The target is an OmpA-like domain-containing protein from Romboutsia: MGKIINQSIASDSYIRIEGHTDSVPMKGYFYKSNWDLSVMRASNVAQILINQAGIKGDKVSATGYGEFRPKADNSTDKGKSLNRRVDILIMNSKFNEVENNKK

The starting antibody Fv, its heavy and light chains each numbered sequentially: VH: EVQLVESGGGLVQPGGSLRLSCAASGFTFSSGWTHWVRQAPGKGLEWVASIDLDDGDTYYADSVKGRFTISADTSKNTAYLQMNSLRAEDTAVYYCARNTYGTGMYWGQGTLVTVSS VL: DIQMTQSPSSLSASVGDRVTITCRASQRSRFDDELAWYQQKPGKAPKLLIYSVSILQSGVPSRFSGSRSGTDFTLTISSLQPEDFATYYCQQPQSGGGSTFGQGTKVEIK

Predicted structure:
């Protein structure tokens, strides 16, 4: 994963990592909500990319969306499985400028 | 410092009952989970029961269902395990473990339950 | 229910060795991100080492690390110390609200 991303990244590209859950309420011991879970999933992938794949930390952001950005039908087991995911987006320098200038 | 202290263990005959307590100090557990985990002599850890403090839902291992009841009194910062119809295979050290979200898990020292004629 | 199978059941190692313990889940679940590792010494309560697969509990030395690949969860001790001789357990919540422990891995001095 990280080696392919390194080979694909232009020098000005920015990586956004987006965490998602299915619609089943989180009932884990360490995570109270699907928001918390989605953020942690994105953070874990970001740390792997930085620490193990050599991606520079100033090129990476991590975001959670909870259950609210489904890509499949949450009423089926297959759909829920597809929604339990992390998406990795490679963004061009225009998006990088917007992100860096936000205050 | 967070401390959990179990009490109520002892020697009991088969068919008897015991009530275990888990009192917390140094932190007030008003959300998160409380668990009972047991360890028979020379054996591994076995999950027994859990309560979700946020909604009061309770969960039990198949081996204790119908015989054991977990409960909590958040105003006393204490959880309980009522154990009925005890059997020899229930003999173990019983640990209380408690957590809240975004933190680790805290364990008590354990209390020994011996079920023997 | 998800079964958690630890391997090896026991191992002997010397101070300074790299030690790896694996916990295999019988299937993937929504609780993959909730896996925890515990250390237990004889006569003592278990102690949390790692939660959420890879996050060290406060006060746990950095020689401990955790990871996941598919259904395999790994605890690694990069350089074994005298105080690390203990039994190690993995643990994960279940869909029915319960929990499952692995059967344990005893790490002994060689």
């Amino acid at each position: 994963m990280g080696k392919i991303i390194n080979q694909s990244i232009a020098s000005d590209s920015y990586i956004r990592i987006e965490g998602h859950t299915d619609s089943v309420p989180m009932k884990g011991y360490f995570y109270k909500s699907n928001w918390d879970l989605s953020v942690m999933r994105a953070s874990n992938v970001a740390q792997i990319l930085i620490n193990q794949a050599g991606i520079k930390g100033d090129k990476v952001s991590a975001t959670g969306y909870g259950e609210f950005r489904p890509k499949a039908d949450n009423s089926t087991d297959k759909g829920k499985s597809l929604n339990r995911r992390v998406d990795i987006l490679i963004m061009n320098s225009k998006f990088n400028e917007v992100e860096n200038n936000k205050k | 410092e967070v401390q959990l202290v179990e009490s109520g263990g002892g020697l009991v005959q088969p068919g008897g009952s015991l009530r275990l307590s888990c009192a917390a100090s140094g932190f007030t557990f008003s959300s998160g989970w409380t668990h009972w985990v047991r360890q028979a002599p020379g054996k591994g850890l076995e999950w027994v029961a859990s309560i979700d403090l946020d909604d009061g839902d309770t969960y039990y291992a198949d081996s204790v269902k119908g015989r054991f009841t977990i409960s909590a009194d958040t105003s006393k910062n204490t959880a309980y395990l009522q154990m009925n119809s005890l059997r020899a295979e229930d003999t173990a050290v019983y640990y209380c473990a408690r957590n809240t979200y975004g933190t680790g898990m805290y364990w008590g020292q354990g209390t020994l339950v011996t079920v023997s004629s | 229910d998800i079964q958690m199978t630890q391997s090896p059941s026991s191992l002997s190692a010397s101070v300074g060795d790299r030690v790896t313990i694996t916990c295999r889940a019988s299937q993937r679940s929504r609780f993959d991100d909730e896996l925890a590792w515990y250390q237990q010494k004889p006569g003592k309560a278990p102690k949390l080492l790692i939660y959420s697969v890879s996050i060290l509990q406060s006060g746990v030395p950095s020689r401990f690390s955790g990871s996941r690949s598919g259904t395999d969860f790994t605890l690694t001790i990069s350089s074994l110390q005298p105080e690390d001789f203990a039994t190690y357990y993995c643990q994960q919540p279940q869909s029915g609200g319960g929990s499952t422990f692995g059967q344990g891995t005893k790490v002994e001095i060689k």

All structures and effects on binding here are a prediction model's plausible guesses, not measurements.

## Variant 1

Problem: Heavy N99 hydrogen-bonds to the target's Y29 backbone, heavy T100 has no steady partner, and light S52 hydrogen-bonds to target Y31. Could you say whether heavy N99S and T100S with light S52T improve predicted affinity?

Solution: No, it is steady, and the start remains the incumbent. Heavy S99 keeps the backbone bond, while light T52 trades its bond for packing on target F30 and Y31. Similar small polar residues seem tolerated.

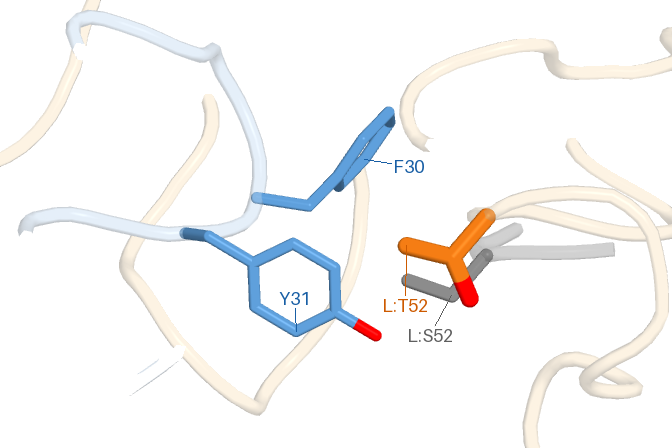
Light S52T beside target F30 and Y31, with the old side chain gray, the new orange and the target blue. Throughout, dashed lines are the polar contacts of just the one model drawn; a bond that most other predictions lack is treated as absent in the text.

## Variant 2

Problem: Heavy Y101, in CDR-H3, lies against target Y29, F30, Y31 and K32, and light S52 bonds to target Y31. Do heavy Y101S and light S52R weaken predicted binding?

Solution: Yes, they do. No reliable pose emerges, so reasons are tentative: serine cannot cover the aromatic patch as tyrosine does, and arginine may crowd it.

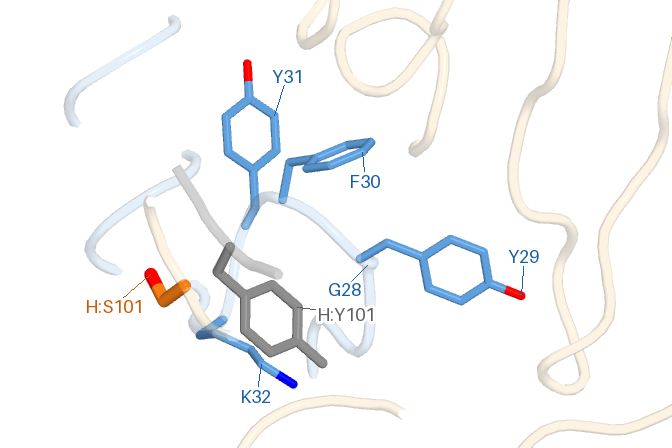
Heavy Y101S with target G28 through K32.

## Variant 3

Problem: Heavy N99 bonds to the target's Y29 backbone, heavy G102 grazes target F30, and light G97 makes no lasting contact. Assume heavy N99P and G102E with light G97R. Is binding predicted to drop?

Solution: Yes, it is predicted to drop, and the pose is uncertain. Proline cannot supply asparagine's hydrogen bond, and replacing glycines may strain both CDR3 loops.

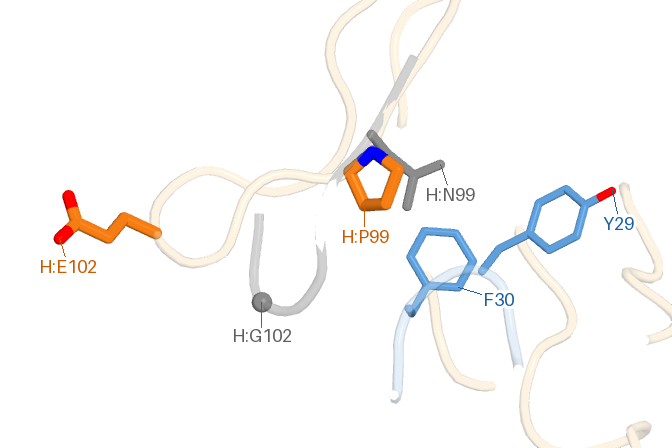
Heavy N99P and G102E near target Y29 and F30.

## Variant 4

Problem: In CDR-L1, light S29 has no steady partner, while light R30 touches target V24 and bonds to the target's P25 backbone. Categorise light S29T with R30S: affinity-enhancing, affinity-reducing or affinity-neutral.

Solution: Affinity-enhancing, by prediction, and both substitutions enter the incumbent. Light S30 hydrogen-bonds to target D22 while still touching V24, and the light T29 backbone bonds to target R84. Shedding the long arginine may let the loop settle closer.

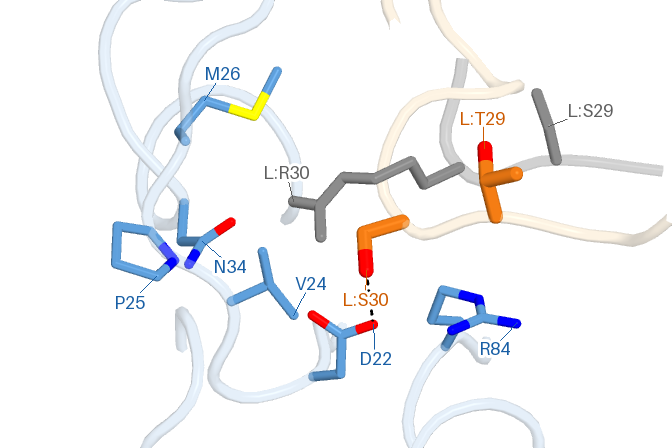
Light R30S and S29T near target D22, V24, P25 and R84.

## Variant 5

Problem: Heavy Y101 covers target Y29 through K32, and light S30 bonds to target D22. Evaluate the effect of heavy Y101N with light S30T on predicted affinity.

Solution: It decreases sharply, leaving no trustworthy pose. Losing the heavy Y101 ring again accompanies a decline, which suggests its packing matters, though threonine's extra methyl could contribute.

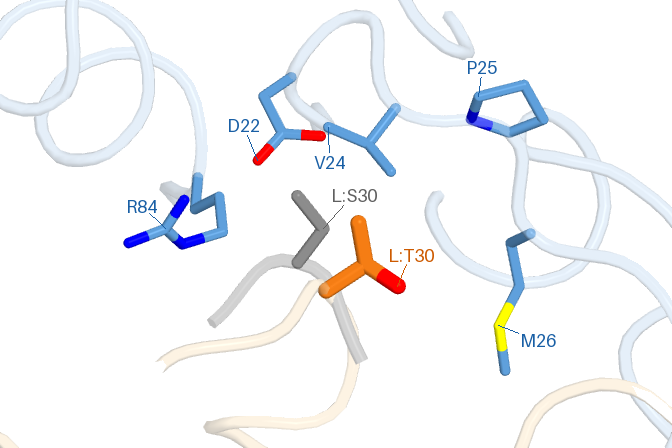
Light S30T near target D22, V24 and R84.

## Variant 6

Problem: Heavy D52 forms a salt bridge with target K27, light F31 touches target V24, M26 and K27, and light E34 hydrogen-bonds to the backbone of target Y29, F30 and Y31. Would adopting heavy D52Q with light F31W and E34W improve on the incumbent?

Solution: No, a large setback is predicted, with no dependable pose. Tryptophan cannot accept hydrogen bonds as glutamate does, a plausible cause, although no substitution is isolated.

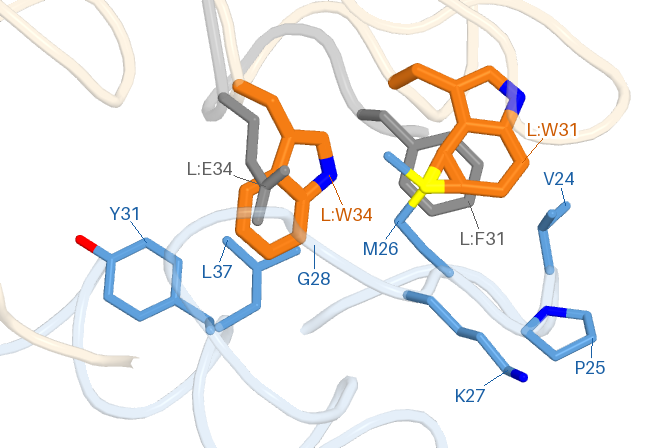
Light E34W and F31W near target V24 through G28, Y31 and L37.

## Variant 7

Problem: Light S30 bonds to target D22, and light F31 rests on target V24, M26 and K27. Could you say whether light S30Y with F31Y improves predicted affinity?

Solution: No, it drops. Light Y31 gains a bond to the target's K27 backbone, but the bonds to target D22 and R84 disappear, as does heavy Y59's to target K27. Bulk at light 30 may displace the loop.

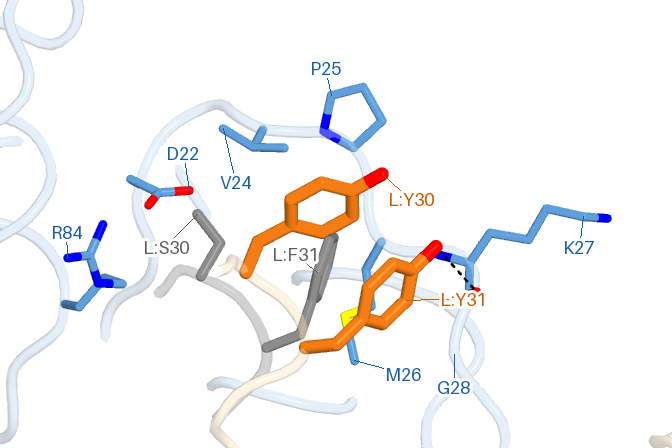
Light F31Y and S30Y near target D22, V24, K27 and R84.

## Variant 8

Problem: Light F31 touches target V24, M26 and K27, light framework residue Y51 meets target F30, and light I55 skims target Y31 and N44. Do light F31T, Y51D and I55L weaken predicted binding?

Solution: Yes, they do. Light D51 bonds to target Y31 and light L55 reaches target M40, but light T31 only brushes target K27, which loses its salt bridge with heavy D57. Giving up the aromatic rings may outweigh the gains.

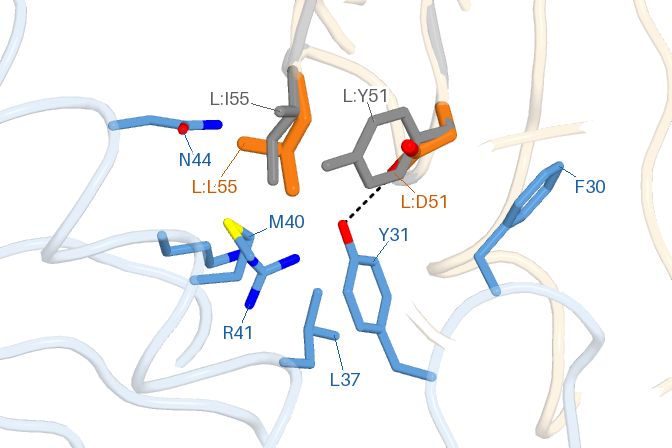
Light I55L and Y51D near target F30, Y31, M40 and N44, with the old binder laid onto the new pose.

## Variant 9

Problem: Heavy Y59 bonds to target K27, light S30 bonds to target D22, and light F31 covers target V24, M26 and K27. Assume heavy Y59M with light S30W and F31L. Is binding predicted to drop?

Solution: Yes, it is predicted to drop steeply, and no clear pose forms. The loss of both bonding hydroxyls could be responsible, as could another large ring at light 30.

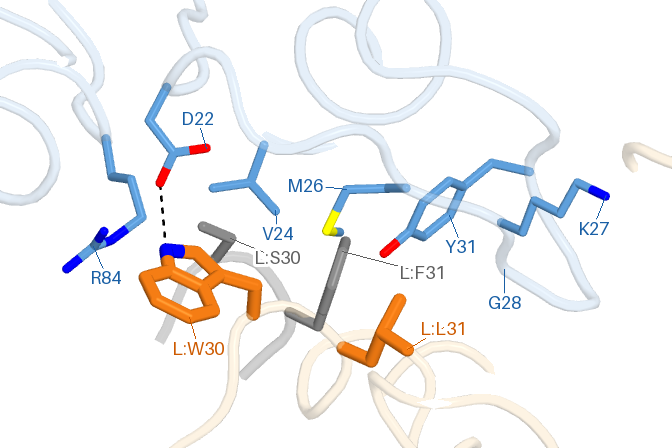
Light S30W and F31L near target D22, V24, M26 and K27.

## Variant 10

Problem: Light F31 lies on target V24, M26 and K27, while light E34 grips the backbone of target Y29 through Y31. Categorise light F31L with E34L: affinity-enhancing, affinity-reducing or affinity-neutral.

Solution: Strongly affinity-reducing, as modelled, with the pose unresolved. Leucine at light 34 probably leaves the target's backbone amides without a partner.

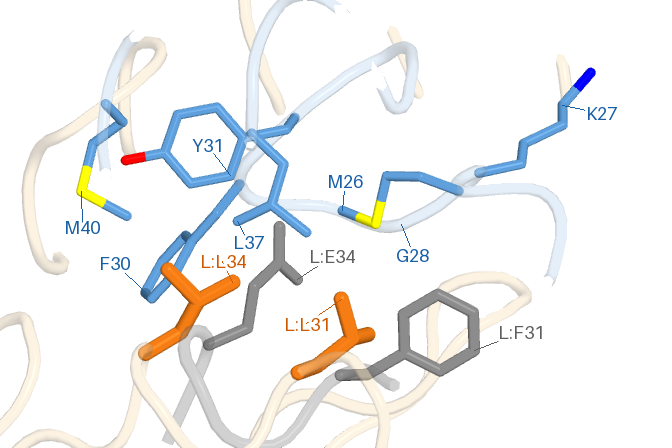
Light E34L and F31L near target M26, K27, F30 and Y31.

## Variant 11

Problem: Light E34 holds that same backbone, and light S99 touches target Y29. Evaluate the effect of light E34L with S99T on predicted affinity.

Solution: It decreases, again without a reliable pose. Light E34L is the shared suspect, and the milder decline hints that light F31L adds to the cost in variant 10.

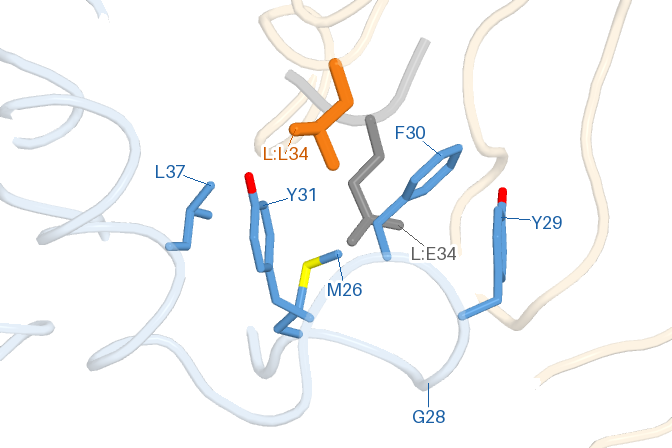
Light E34L near target M26 and G28 through Y31.

## Variant 12

Problem: Light F31 touches target V24, M26 and K27. In CDR-L3, light P93 meets target G28 and Y29, and the light G98 backbone bonds to that Y29. Would adopting light F31Y, P93V and G98T improve on the incumbent?

Solution: Yes, a large improvement is predicted, and all three carry forward. Light Y31 keeps the ring's packing and bonds to the target's P25 backbone. Target Y29 rests against light V93, grazes light T98 and gains a bond from heavy S50. Since light F31Y also appears in variant 7, the gain may depend on keeping light S30 or on reshaping CDR-L3.

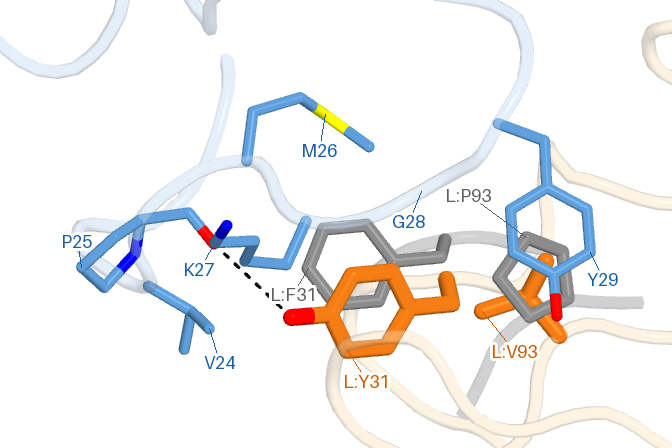
Light F31Y and P93V with target V24 through Y29.

## Variant 13

Problem: Light S52 bonds to target Y31, and light G96 just reaches target K27. Could you say whether light S52L with G96W improves predicted affinity?

Solution: No, it drops sharply. Light L52 contacts target F30, Y31 and M40 but lacks serine's bond, and light W96 merely skims target P25. CDR-L1 loses its bonds to target P25 and R84, suggesting that the added bulk shifts the fit.

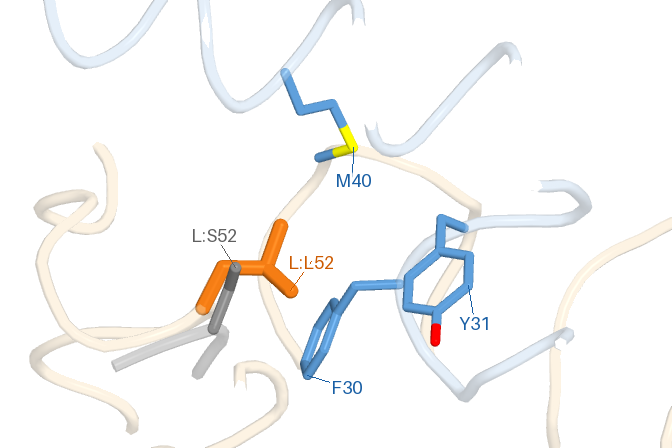
Light S52L beside target F30, Y31 and M40.

## Variant 14

Problem: Heavy N99 bonds to the target backbone at Y29, and light E34 does so at Y29, F30 and Y31. Do heavy N99D and light E34D weaken predicted binding?

Solution: Yes, greatly. Heavy D99 loses its bond and simply touches target F30, while light D34 bonds only to target Y29. Aspartate keeps glutamate's charge but apparently lacks its reach, and the two acids may also repel each other.

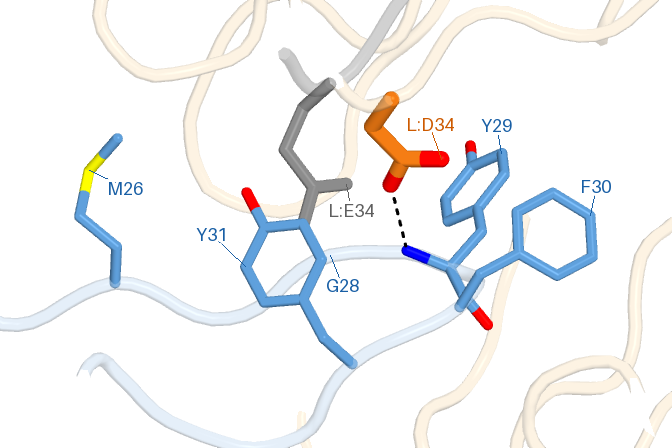
Light E34D with target M26 and G28 through Y31.

## Variant 15

Problem: Heavy M105 contacts target F30, light Y31 lies along target V24 through G28, and the light G97 backbone bonds to target K27 and Y29. Assume heavy M105T with light Y31D and G97E. Is binding predicted to drop?

Solution: Yes, a large drop is predicted. Heavy T105 scarcely reaches target F30, light D31 retains only target M26, and light E97 has no steady partner. These scattered losses probably add up.

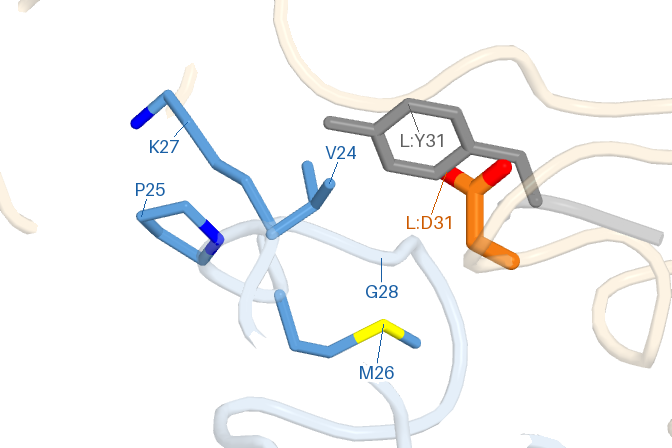
Light Y31D beside target V24 through G28.

## Variant 16

Problem: Heavy D52, in CDR-H2, forms a salt bridge with target K27, and light I55 now touches M40 on a target helix. Categorise heavy D52H with light I55L: affinity-enhancing, affinity-reducing or affinity-neutral.

Solution: Affinity-enhancing, as computed, and both join the incumbent. Heavy H52 lies against target K27, which regains its bond with heavy Y59, and light L55 stays on target M40. The remaining bridges from heavy D55 and D57 may make another acid unnecessary, though the contacts do not clearly explain the gain.

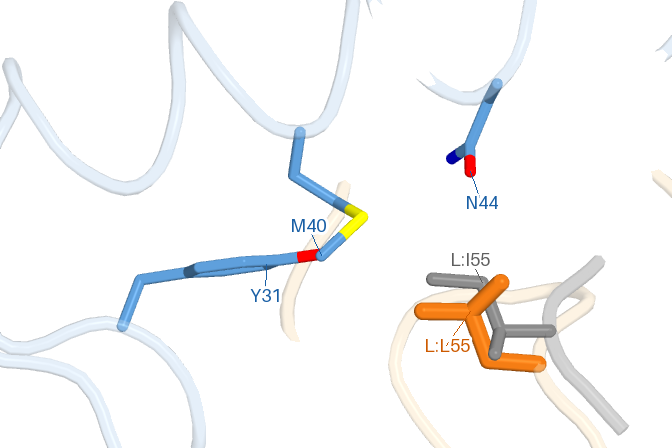
Light I55L near target Y31, M40 and N44.

## Variant 17

Problem: Light S52 bonds to and rests on target Y31, and light V93 contacts target Y29. Evaluate the effect of light S52G with V93D on predicted affinity.

Solution: It decreases. Light G52 bonds through its backbone but loses the packing. Light D93 still touches target Y29, where burying a charge is probably costly.

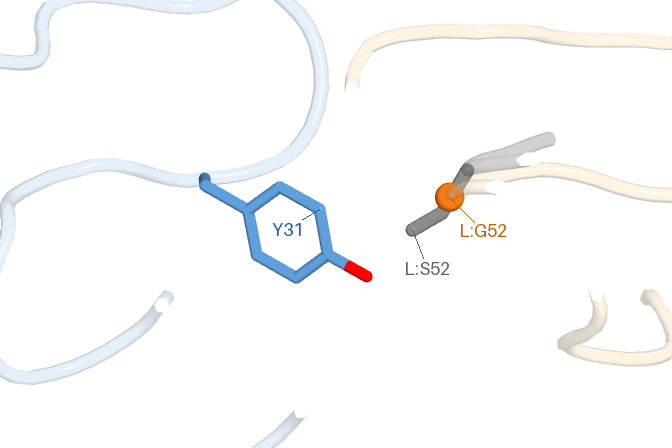
Light S52G beside target Y31.

## Variant 18

Problem: Light Y31 bonds to the backbone of target P25 and K27, and light S99 bonds to target Y29. Would adopting light Y31I with S99Y improve on the incumbent?

Solution: No, a large setback is predicted, without a convincing pose. Isoleucine offers neither ring nor hydroxyl, and tyrosine at light 99 may crowd target Y29.

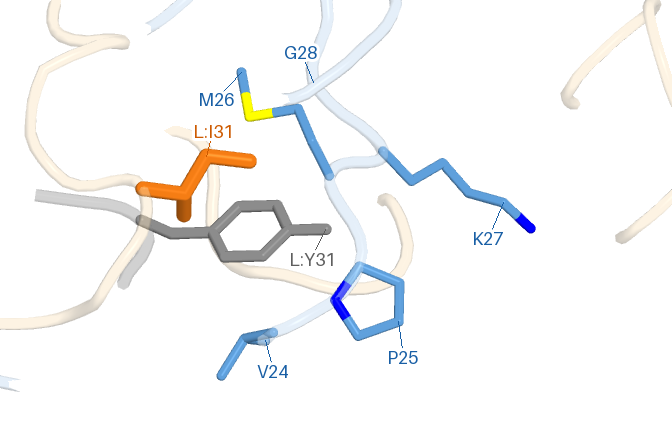
Light Y31I beside target V24 through G28.

## What the target wants

The best design is variant 16, carrying heavy D52H and light S29T, R30S, F31Y, I55L, P93V and G98T: VH: EVQLVESGGGLVQPGGSLRLSCAASGFTFSSGWTHWVRQAPGKGLEWVASIHLDDGDTYYADSVKGRFTISADTSKNTAYLQMNSLRAEDTAVYYCARNTYGTGMYWGQGTLVTVSS VL: DIQMTQSPSSLSASVGDRVTITCRASQRTSYDDELAWYQQKPGKAPKLLIYSVSLLQSGVPSRFSGSRSGTDFTLTISSLQPEDFATYYCQQVQSGGTSTFGQGTKVEIK

It is predicted to bind far better than the start, with moderate confidence in the modelled interface.

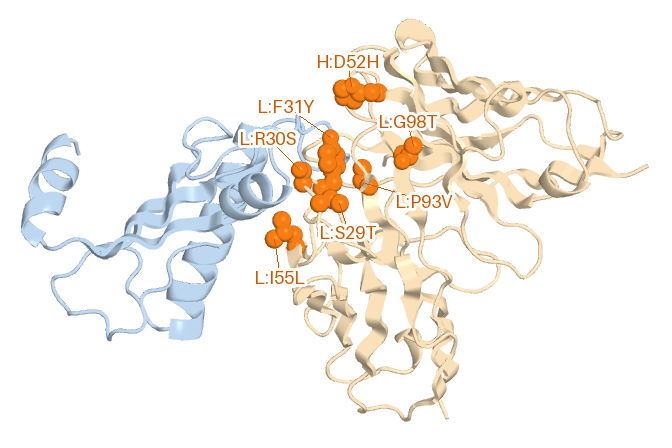
The final complex, target pale blue and binder pale orange, with side chains that differ from the start as orange spheres.

The predictions favor a binder that grips the target loop from D22 to K32, although every variant combines substitutions, so individual roles are inferred. At the centre they favor glutamate at light 34, long enough to bond along the backbone of target Y29 through Y31. Around the target's aromatic rings they favor aromatic or nonpolar packing from heavy W33, Y101 and M105 and light Y51 and V93.

Target K27 suits acids at heavy 55 and 57, with histidine accepted at heavy 52. Nearby, tyrosine at light 31 supplies both packing and bonds to the target backbone. Small polar side chains suit light 30, 52 and 99 and heavy 99. On the helix, light D33 pairs with target R41 and light L55 meets target M40.

The predictions argue against shortening light E34 or making it hydrophobic, removing the rings at heavy 101 or light 31, adding bulk at light 30 or 52, and placing a charge at light 93.